# Side-chain replacements in a nanobody against a GNAT acetyltransferase

The target is an acetyltransferase (GNAT) family protein from Actinomycetes.

Target sequence: MAERLRGHSLFWATARLETELVGFVNVLGDGGLHAILMDTCVSPRRQGLGTGTRLVDTAAQEARRRGCRWLHVDYDPPLAAFYENGCGMSPTSAALLDLGSASKAARVSHPSHGLPGTQ

Starting nanobody, numbered sequentially along the chain: DVQLVESGGGLVNPGGSLRLSCAASGRTSSIQAMGWFRQAPGKEREFVVAIERNGNTHDAVSLEGRFTISRDNAKNTVYLQINSLRPEDTAVYYCASAHLQIESPGRSYYFYDYWGQGTLVTVSS

Predicted starting complex, target first:
């Protein structure tokens, strides 16, 4: 985990309450203006203390310090209130393509100099 | 469930010195940092100096090293030593404690959720 974080993260942040680790966020970057929140976790035992919103806000400040203009996150619908209302983020349109899906094409294709539809 | 009580404020002459105290009670073992802030009339509250659990101290660069924090762990008390007092140092001084710490590589962030009532320091003009 630590080596992967060093090799691919822009940065990470941890939240501690007393001596307990209560939150974590990993932030990826594109080498430019964009930062992406990944793997945001807050301990269930410490929820309601503002830890999550403070963690995201700290990550935003750190990303800005590093020259980013935009902080992105992709979240499941139950987290919409947290990110949109709690963190002040503006919803956008996004999409996922599952590259590991078992619904891979049933037909076989092969490389050619042109587009597959020339057949 | 941490209580903070400041003391030591008062009227002082320019060029003088003053020591403020802040006694903490309650769940003091959970404190990650303690700090001093001040608010002058008509101004926003500003950071002065803080001490972390590990003993590291940080002060506001604009205050030119005139403000020093120290701690007595046996008494759960922090002190603010103010030297070379100037009329612009007139303010209400607040003690605060932070229990939530957020870290990223090379940086720590403290969230001051508990505050004392404040103690007034007046420097005569």
């Amino acid at each position: 985990m630590a080596e992967r974080l060093r090799g691919h993260s822009l940065f990470w942040a941890t939240a501690r309450l007393e001596t307990e680790l209560v939150g974590f966020v990993n932030v990826l970057g594109d080498g430019g203006l964009h930062a992406i929140l990944m793997d945001t976790c807050v301990s269930p035992r410490r929820q309601g203390l503002g830890t999550g919103t403070r963690l995201v806000d700290t990550a935003a400040q750190e990303a800005r310090r590093r020259g980013c203009r935009w902080l992105h996150v992709d979240y499941d619908p139950p987290l919409a209130a947290f990110y949109e209302n709690g963190c002040g983020m503006s919803p956008t349109s996004a999409a996922l393509l599952d590259l590991g899906s078992a619904s891979k094409a049933a037909r076989v294709s092969h490389p050619s100099h042109g587009l597959p539809g020339t057949q | 469930d941490v209580q903070l009580v400041e003391s030591g404020g008062g009227l002082v002459n320019p060029g003088g010195s003053l020591r403020l105290s802040c006694a903490a009670s309650g769940r003091t073992s959970s404190i990650q940092a303690m700090g001093w802030f001040r608010q002058a009339p008509g101004k926003e509250r500003e950071f002065v100096v803080a001490i972390e659990r590990n003993g590291n101290t940080h002060d506001a660069v604009s205050l030119e090293g005139r403000f020093t924090i120290s701690r007595d762990n046996a008494k759960n008390t922090v002190y603010l030593q103010i030297n070379s007092l100037r009329p612009e140092d007139t303010a209400v001084y607040y003690c605060a404690s932070a229990h939530l710490q957020i870290e990223s590589p090379g940086r720590s962030y403290y969230f001051y959720d508990y505050w004392g009532q404040g103690t007034l320091v007046t420097v005569s003009s």

All structures and outcomes described here were predicted by computation, and none was measured.

## CDR3 and the target helix

The first mutant was S30G/I102L. In the nanobody, S30 of CDR1 rested against target E18, while I102 of CDR3 lay between strand residue A15 and helix residues R54, L55 and T58. Predicted binding was reduced, and the starting design remained the running best. No reliable pose emerged. Leucine branches farther from the backbone than isoleucine and may have fitted less well, although the glycine could also have been responsible.

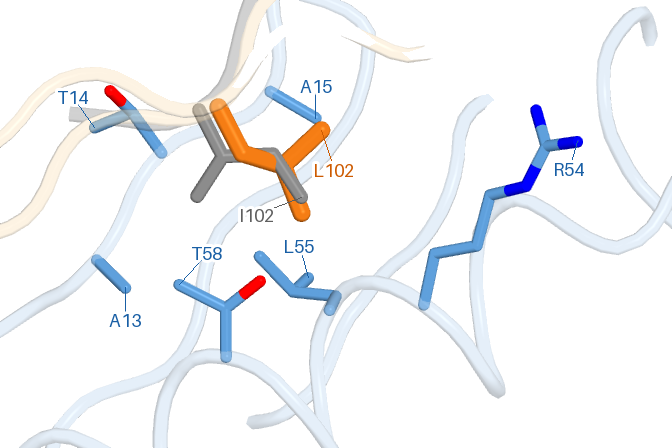
I102L near target A15, R54, L55 and T58, with the old side chain in gray, the new one in orange and target residues in blue. Here and below, any dashes link polar atoms that lie close in one sampled model; some don't hold up in repeat predictions, and the text doesn't count them.

L100R/R107K altered L100, which touched target T51 and R54, and R107, which formed a salt bridge with target E62 while lying against the like-charged R65. This mutant was predicted to bind far worse and could not be placed with confidence. An arginine at position 100 may have been repelled by R54.

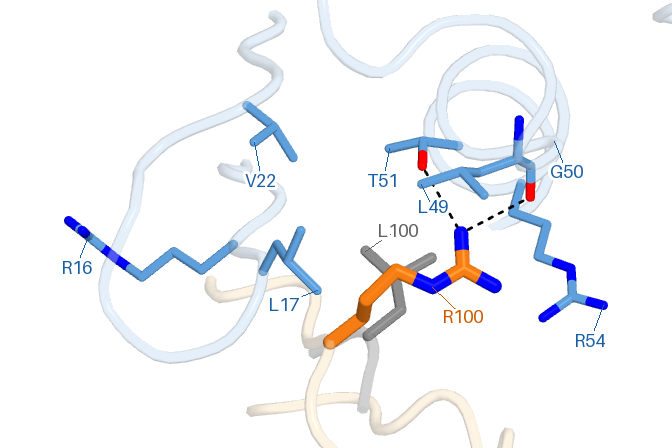
L100R beside target L17, T51 and R54.

I102M/S104R returned to the isoleucine between strand and helix, and also replaced S104, which only grazed target W12, A13 and E62. The pair came out far behind in the prediction, again without a dependable pose. Flexible methionine may have been a poor substitute for isoleucine, or the arginine may have been unwelcome near target R65 and R66.

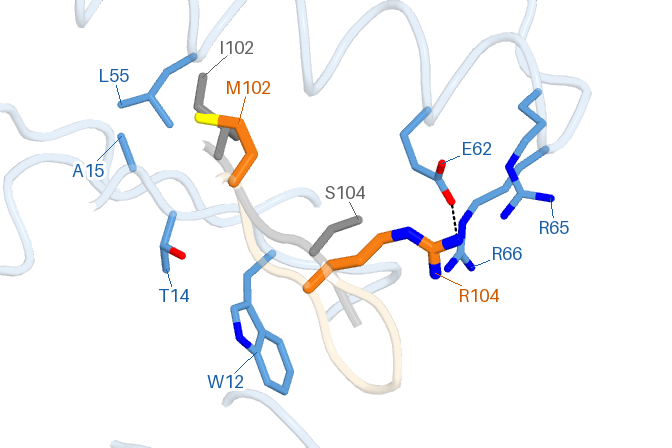
I102M/S104R with target W12, A15, L55, E62, R65 and R66.

S104V/F111W changed the same lightly engaged serine together with F111, which leaned on target R54. Predicted binding was essentially unchanged, so neither replacement was kept. V104 packed against target F11, A13 and E62, W111 still met R54, and nanobody P105 reached F11. However, R107 and Y109 lost their polar bonds to E62, which may have offset the added packing.

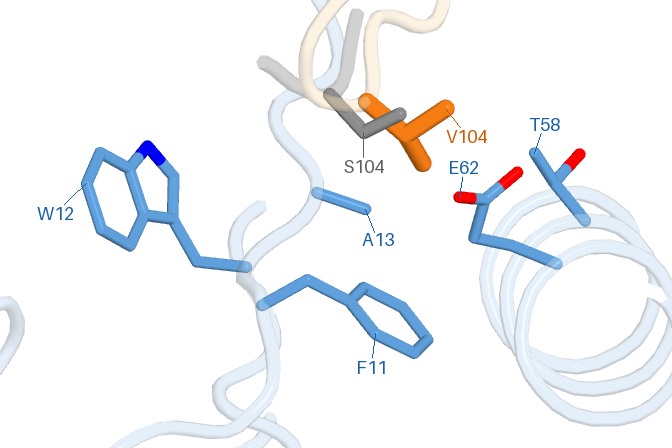
S104V among target F11, A13 and E62.

## Position 100 and its neighbors

L100F replaced only the leucine that touched target T51 and R54. Predicted binding was improved, and this mutant became the running best. The phenylalanine kept both contacts and extended to target A15 and L17, suggesting that its larger, flat ring filled the space between helix and strand more completely. Elsewhere, nanobody E103 gained a salt bridge with target R16, and Y109 gained contact with Q61 but lost its hydrogen bond to R65.

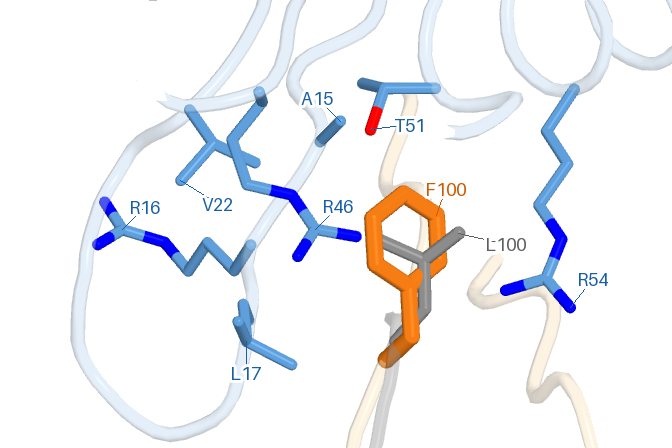
L100F among target A15, L17, T51 and R54.

F100P then exchanged that ring, with its contacts to target A15, L17, T51 and R54, for proline. The mutant fell far behind in the prediction and had no convincing pose. Proline offers much less surface and restricts the backbone, so both packing and loop shape probably suffered.

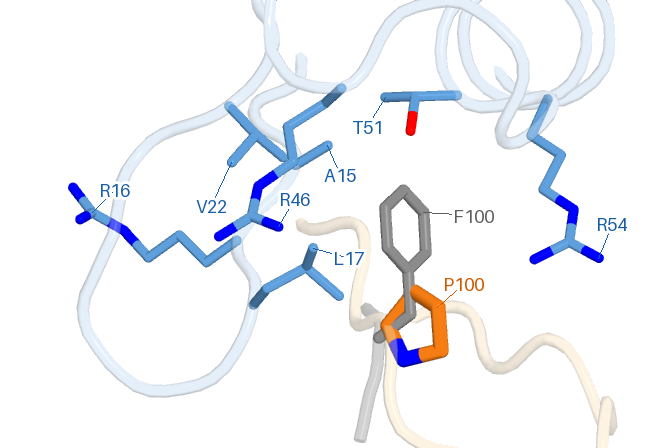
F100P with target A15, L17, T51 and R54.

F100E/R107K replaced the same ring and the arginine that paired with target E62. Predicted binding was sharply reduced, and the pose was uncertain. Although glutamate could in principle pair with target R54, burying a charge beside A15 and L17 was likely costly. R107K had again accompanied a charge at position 100, so its own effect remained unknown.

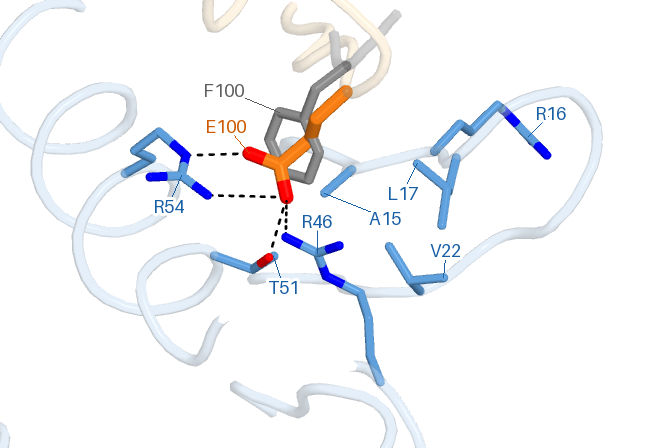
F100E near target A15, L17 and R54.

## The loop tip and the target strand

S104E/P105M changed two nanobody residues that sat against target A13 and W12, respectively. It was predicted to bind much worse than the running best. The pose shifted: E104 formed a salt bridge with target R66 and M105 touched R6, while R27, S30 and Q32 of CDR1 lost their contacts with E18. The new interactions apparently did not compensate for those given up.

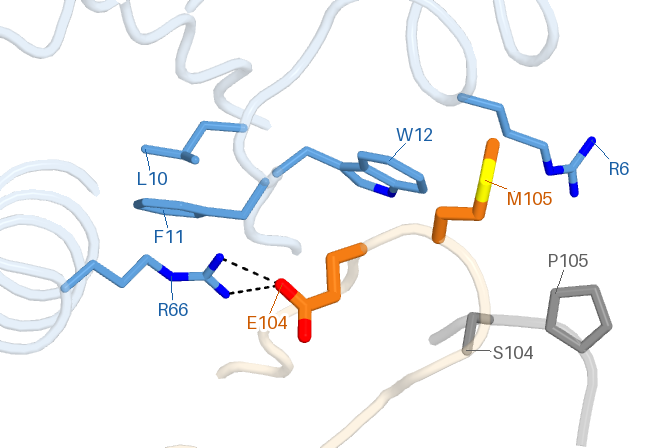
S104E/P105M with target R6, W12 and R66, the old binder being laid onto the new pose.

I102T/Y109G replaced the isoleucine between strand and helix, along with a tyrosine that packed against target T58 and Q61 and hydrogen-bonded to E62. This mutant came out far behind in the prediction, with no trustworthy pose. Both replacements removed nonpolar surface from around T58, a plausible cause of the loss.

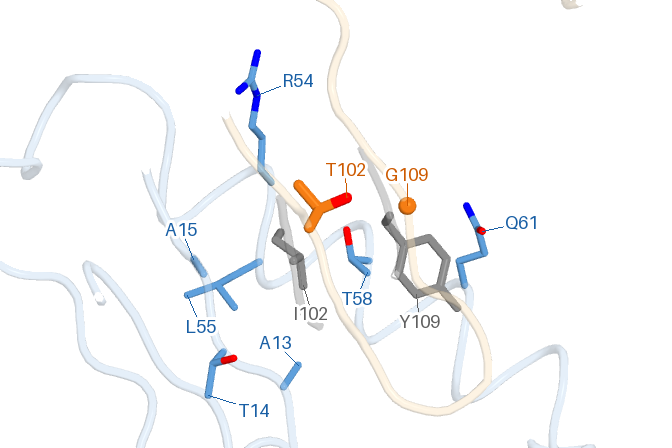
I102T/Y109G with target A15, L55, T58 and Q61, the mutant being laid onto the earlier design's pose.

In Q101S/P105G, the original glutamine made a backbone-to-backbone hydrogen bond with target R16, and the proline rested on W12. The mutant was predicted to bind better, and both replacements joined L100F in the running best. S101 preserved the backbone bond, whereas G105 made only glancing contacts. Nanobody S104 and Q32 gained hydrogen bonds to the backbone of target W12 and E18, respectively, although Q32 stopped packing on E18 and the E103 salt bridge with R16 disappeared. A more flexible tip may have settled better along the strand, but neither replacement was tested alone.

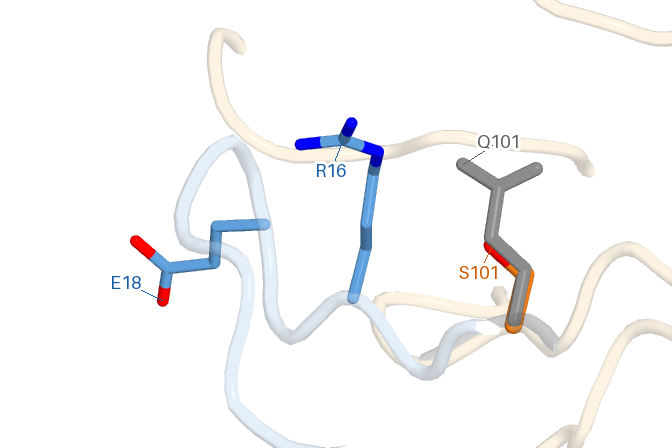
Q101S beside target R16 and E18.

E103M/D113W replaced two acidic nanobody residues: E103, whose backbone bonded to that of target T14, and D113, which formed a salt bridge with R54. Predicted binding was reduced. M103 retained the backbone bond, but W113 touched target L17 instead of pairing with R54. The backbone bond to target W12 passed from S104 to G105, and Y109 lost its bond to E62. The missing salt bridge was a likely contributor.

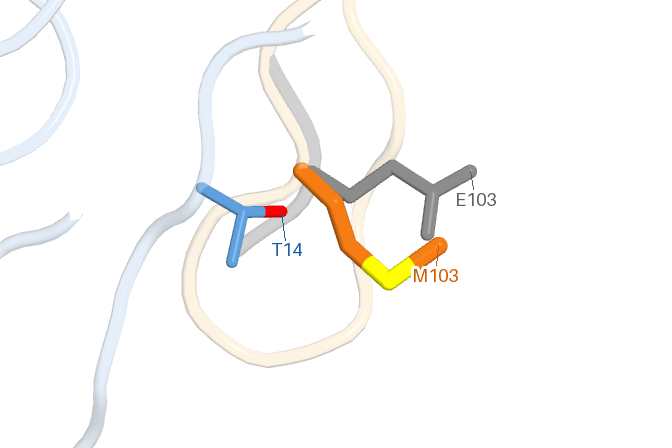
E103M next to target T14.

F100Y/G105L added a hydroxyl to the ring between target A15, L17, T51 and R54, and a side chain to the glycine that brushed W12, E62, R65 and R66. The prediction placed it far behind the running best. Y100 kept the ring's contacts, reached target V22 and hydrogen-bonded to T51, while L105 packed on F11. These contacts did not explain the loss, though a buried hydroxyl or a less flexible tip might have been costly.

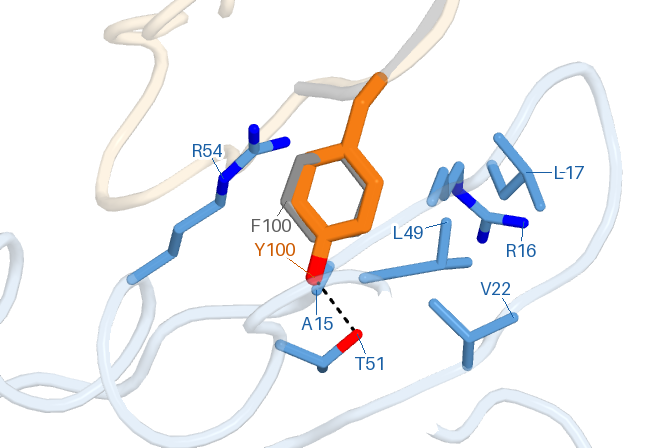
F100Y among target A15, L17, V22, T51 and R54.

## Around target L17 and E18

H99R/F100L replaced H99, whose backbone bonded to that of target E18, and returned the phenylalanine between strand and helix to leucine. It was predicted to bind worse. R99 touched target L17 but lost the backbone bond and approached the like-charged R46. L100 retained only L17, and nanobody R27 and Y109 lost their bonds to E18 and E62. The weaker packing agreed with the earlier comparison of leucine and phenylalanine.

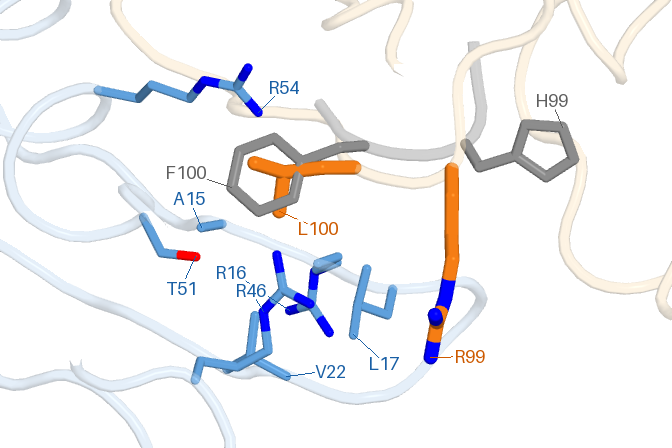
H99R/F100L with target A15, L17, R46, T51 and R54.

H99R/S104V changed the same histidine, along with the serine that touched target A13 and bonded to the W12 backbone. This mutant came out ahead in the prediction and became the running best. R99 kept the backbone bond to target E18, added a salt bridge with it and packed on L17. V104 contacted F11, A13 and E62. Nanobody Q32 regained its packing on E18, while Y109 lost its bond to E62. Both replacements had appeared in rejected mutants, so their value probably depended on their neighbors, with F100 perhaps helping to position R99.

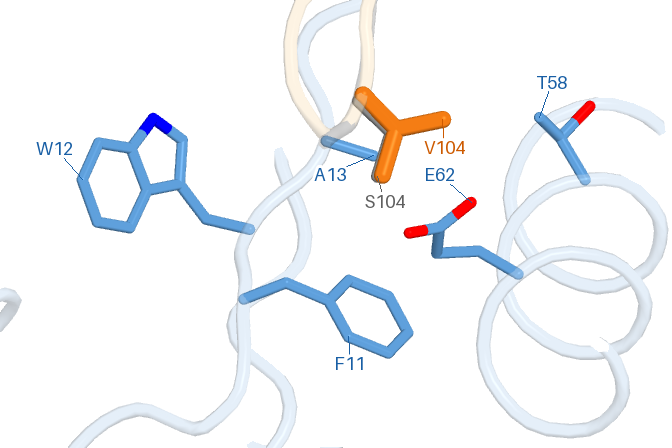
S104V against target F11, A13 and E62.

F100S/I102D put polar side chains in place of F100, which now also touched target L49, and I102, still set against A15, R54, L55 and T58. Predicted binding was reduced. S100 reached only L17. D102 hydrogen-bonded to T58 and kept its other contacts except R54. Nanobody D113 lost its salt bridge with R54, and Y109 left T58. One new hydrogen bond seemingly could not repay the lost packing and charge pairing.

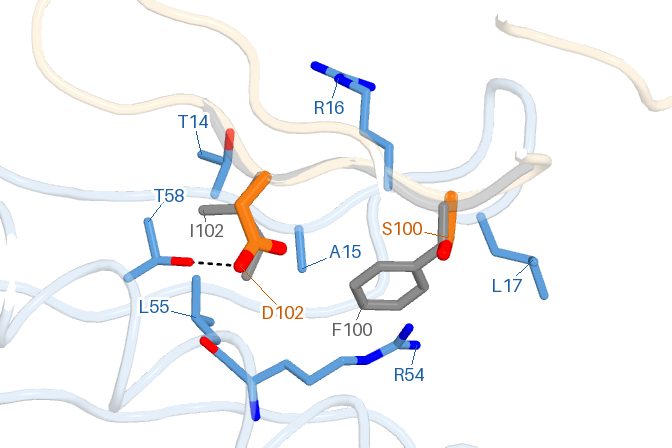
F100S/I102D with target A15, L17, R54, L55 and T58.

Q32I/S108T replaced Q32 of CDR1, which packed on target E18 and hydrogen-bonded to the backbone of R16 and E18, and S108 of CDR3, which had no persistent target contact. Predicted binding was improved, and both replacements were kept. I32 only skimmed E18 and T108 remained unengaged, so the contacts did not account for the gain.

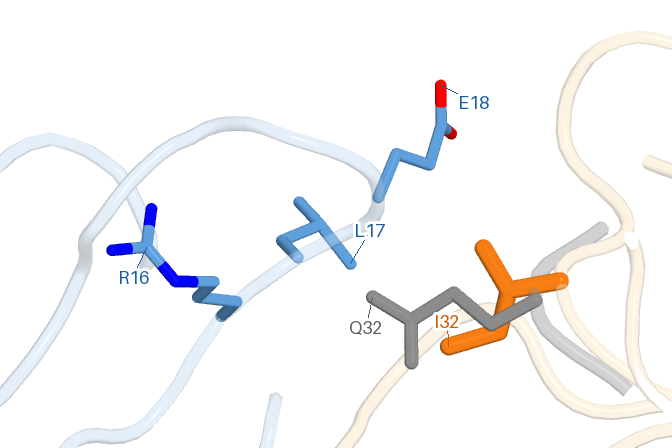
Q32I near target R16, L17 and E18.

## What the target wants

The best design overall carried Q32I/H99R/L100F/Q101S/S104V/P105G/S108T. It had a confidently modelled interface and was predicted to bind far better than the starting nanobody.

Final sequence: DVQLVESGGGLVNPGGSLRLSCAASGRTSSIIAMGWFRQAPGKEREFVVAIERNGNTHDAVSLEGRFTISRDNAKNTVYLQINSLRPEDTAVYYCASARFSIEVGGRTYYFYDYWGQGTLVTVSS

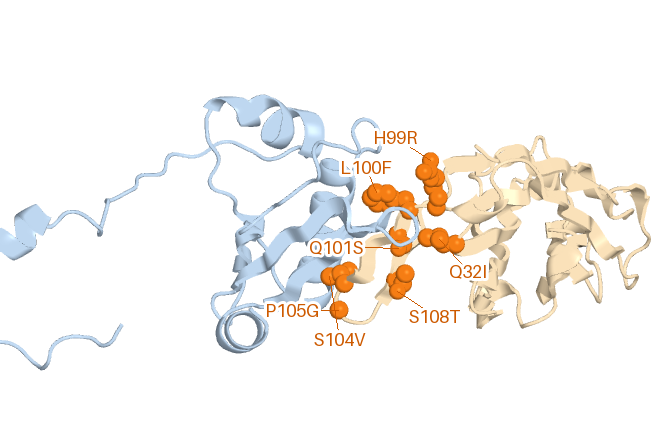
The final complex, with the target in pale blue, the nanobody in pale orange and side chains that differ from the start as orange spheres.

The predictions favored a CDR3 running along the target strand, with the backbone of positions 99, 101 and 103 bonded to target E18, R16 and T14. Nonpolar side chains filled the space between strand and helix: phenylalanine at 100, the only gain traced to a single replacement, and isoleucine at 102. Every mutant that replaced I102 fell behind, although each carried a second change. At the tip, the favored combination was valine at 104 against target F11 and A13, followed by glycine at 105.

Around this core, nanobody R27 and R99 paired with target E18, D113 paired with R54, and the aromatic Y109 and F111 covered T58 and R54. The predictions argued against proline, charged or small polar residues at 100, and against mutants with a charge at 104, a bulky residue at 105 or no acid at 113. Additional contacts alone did not ensure better predicted binding.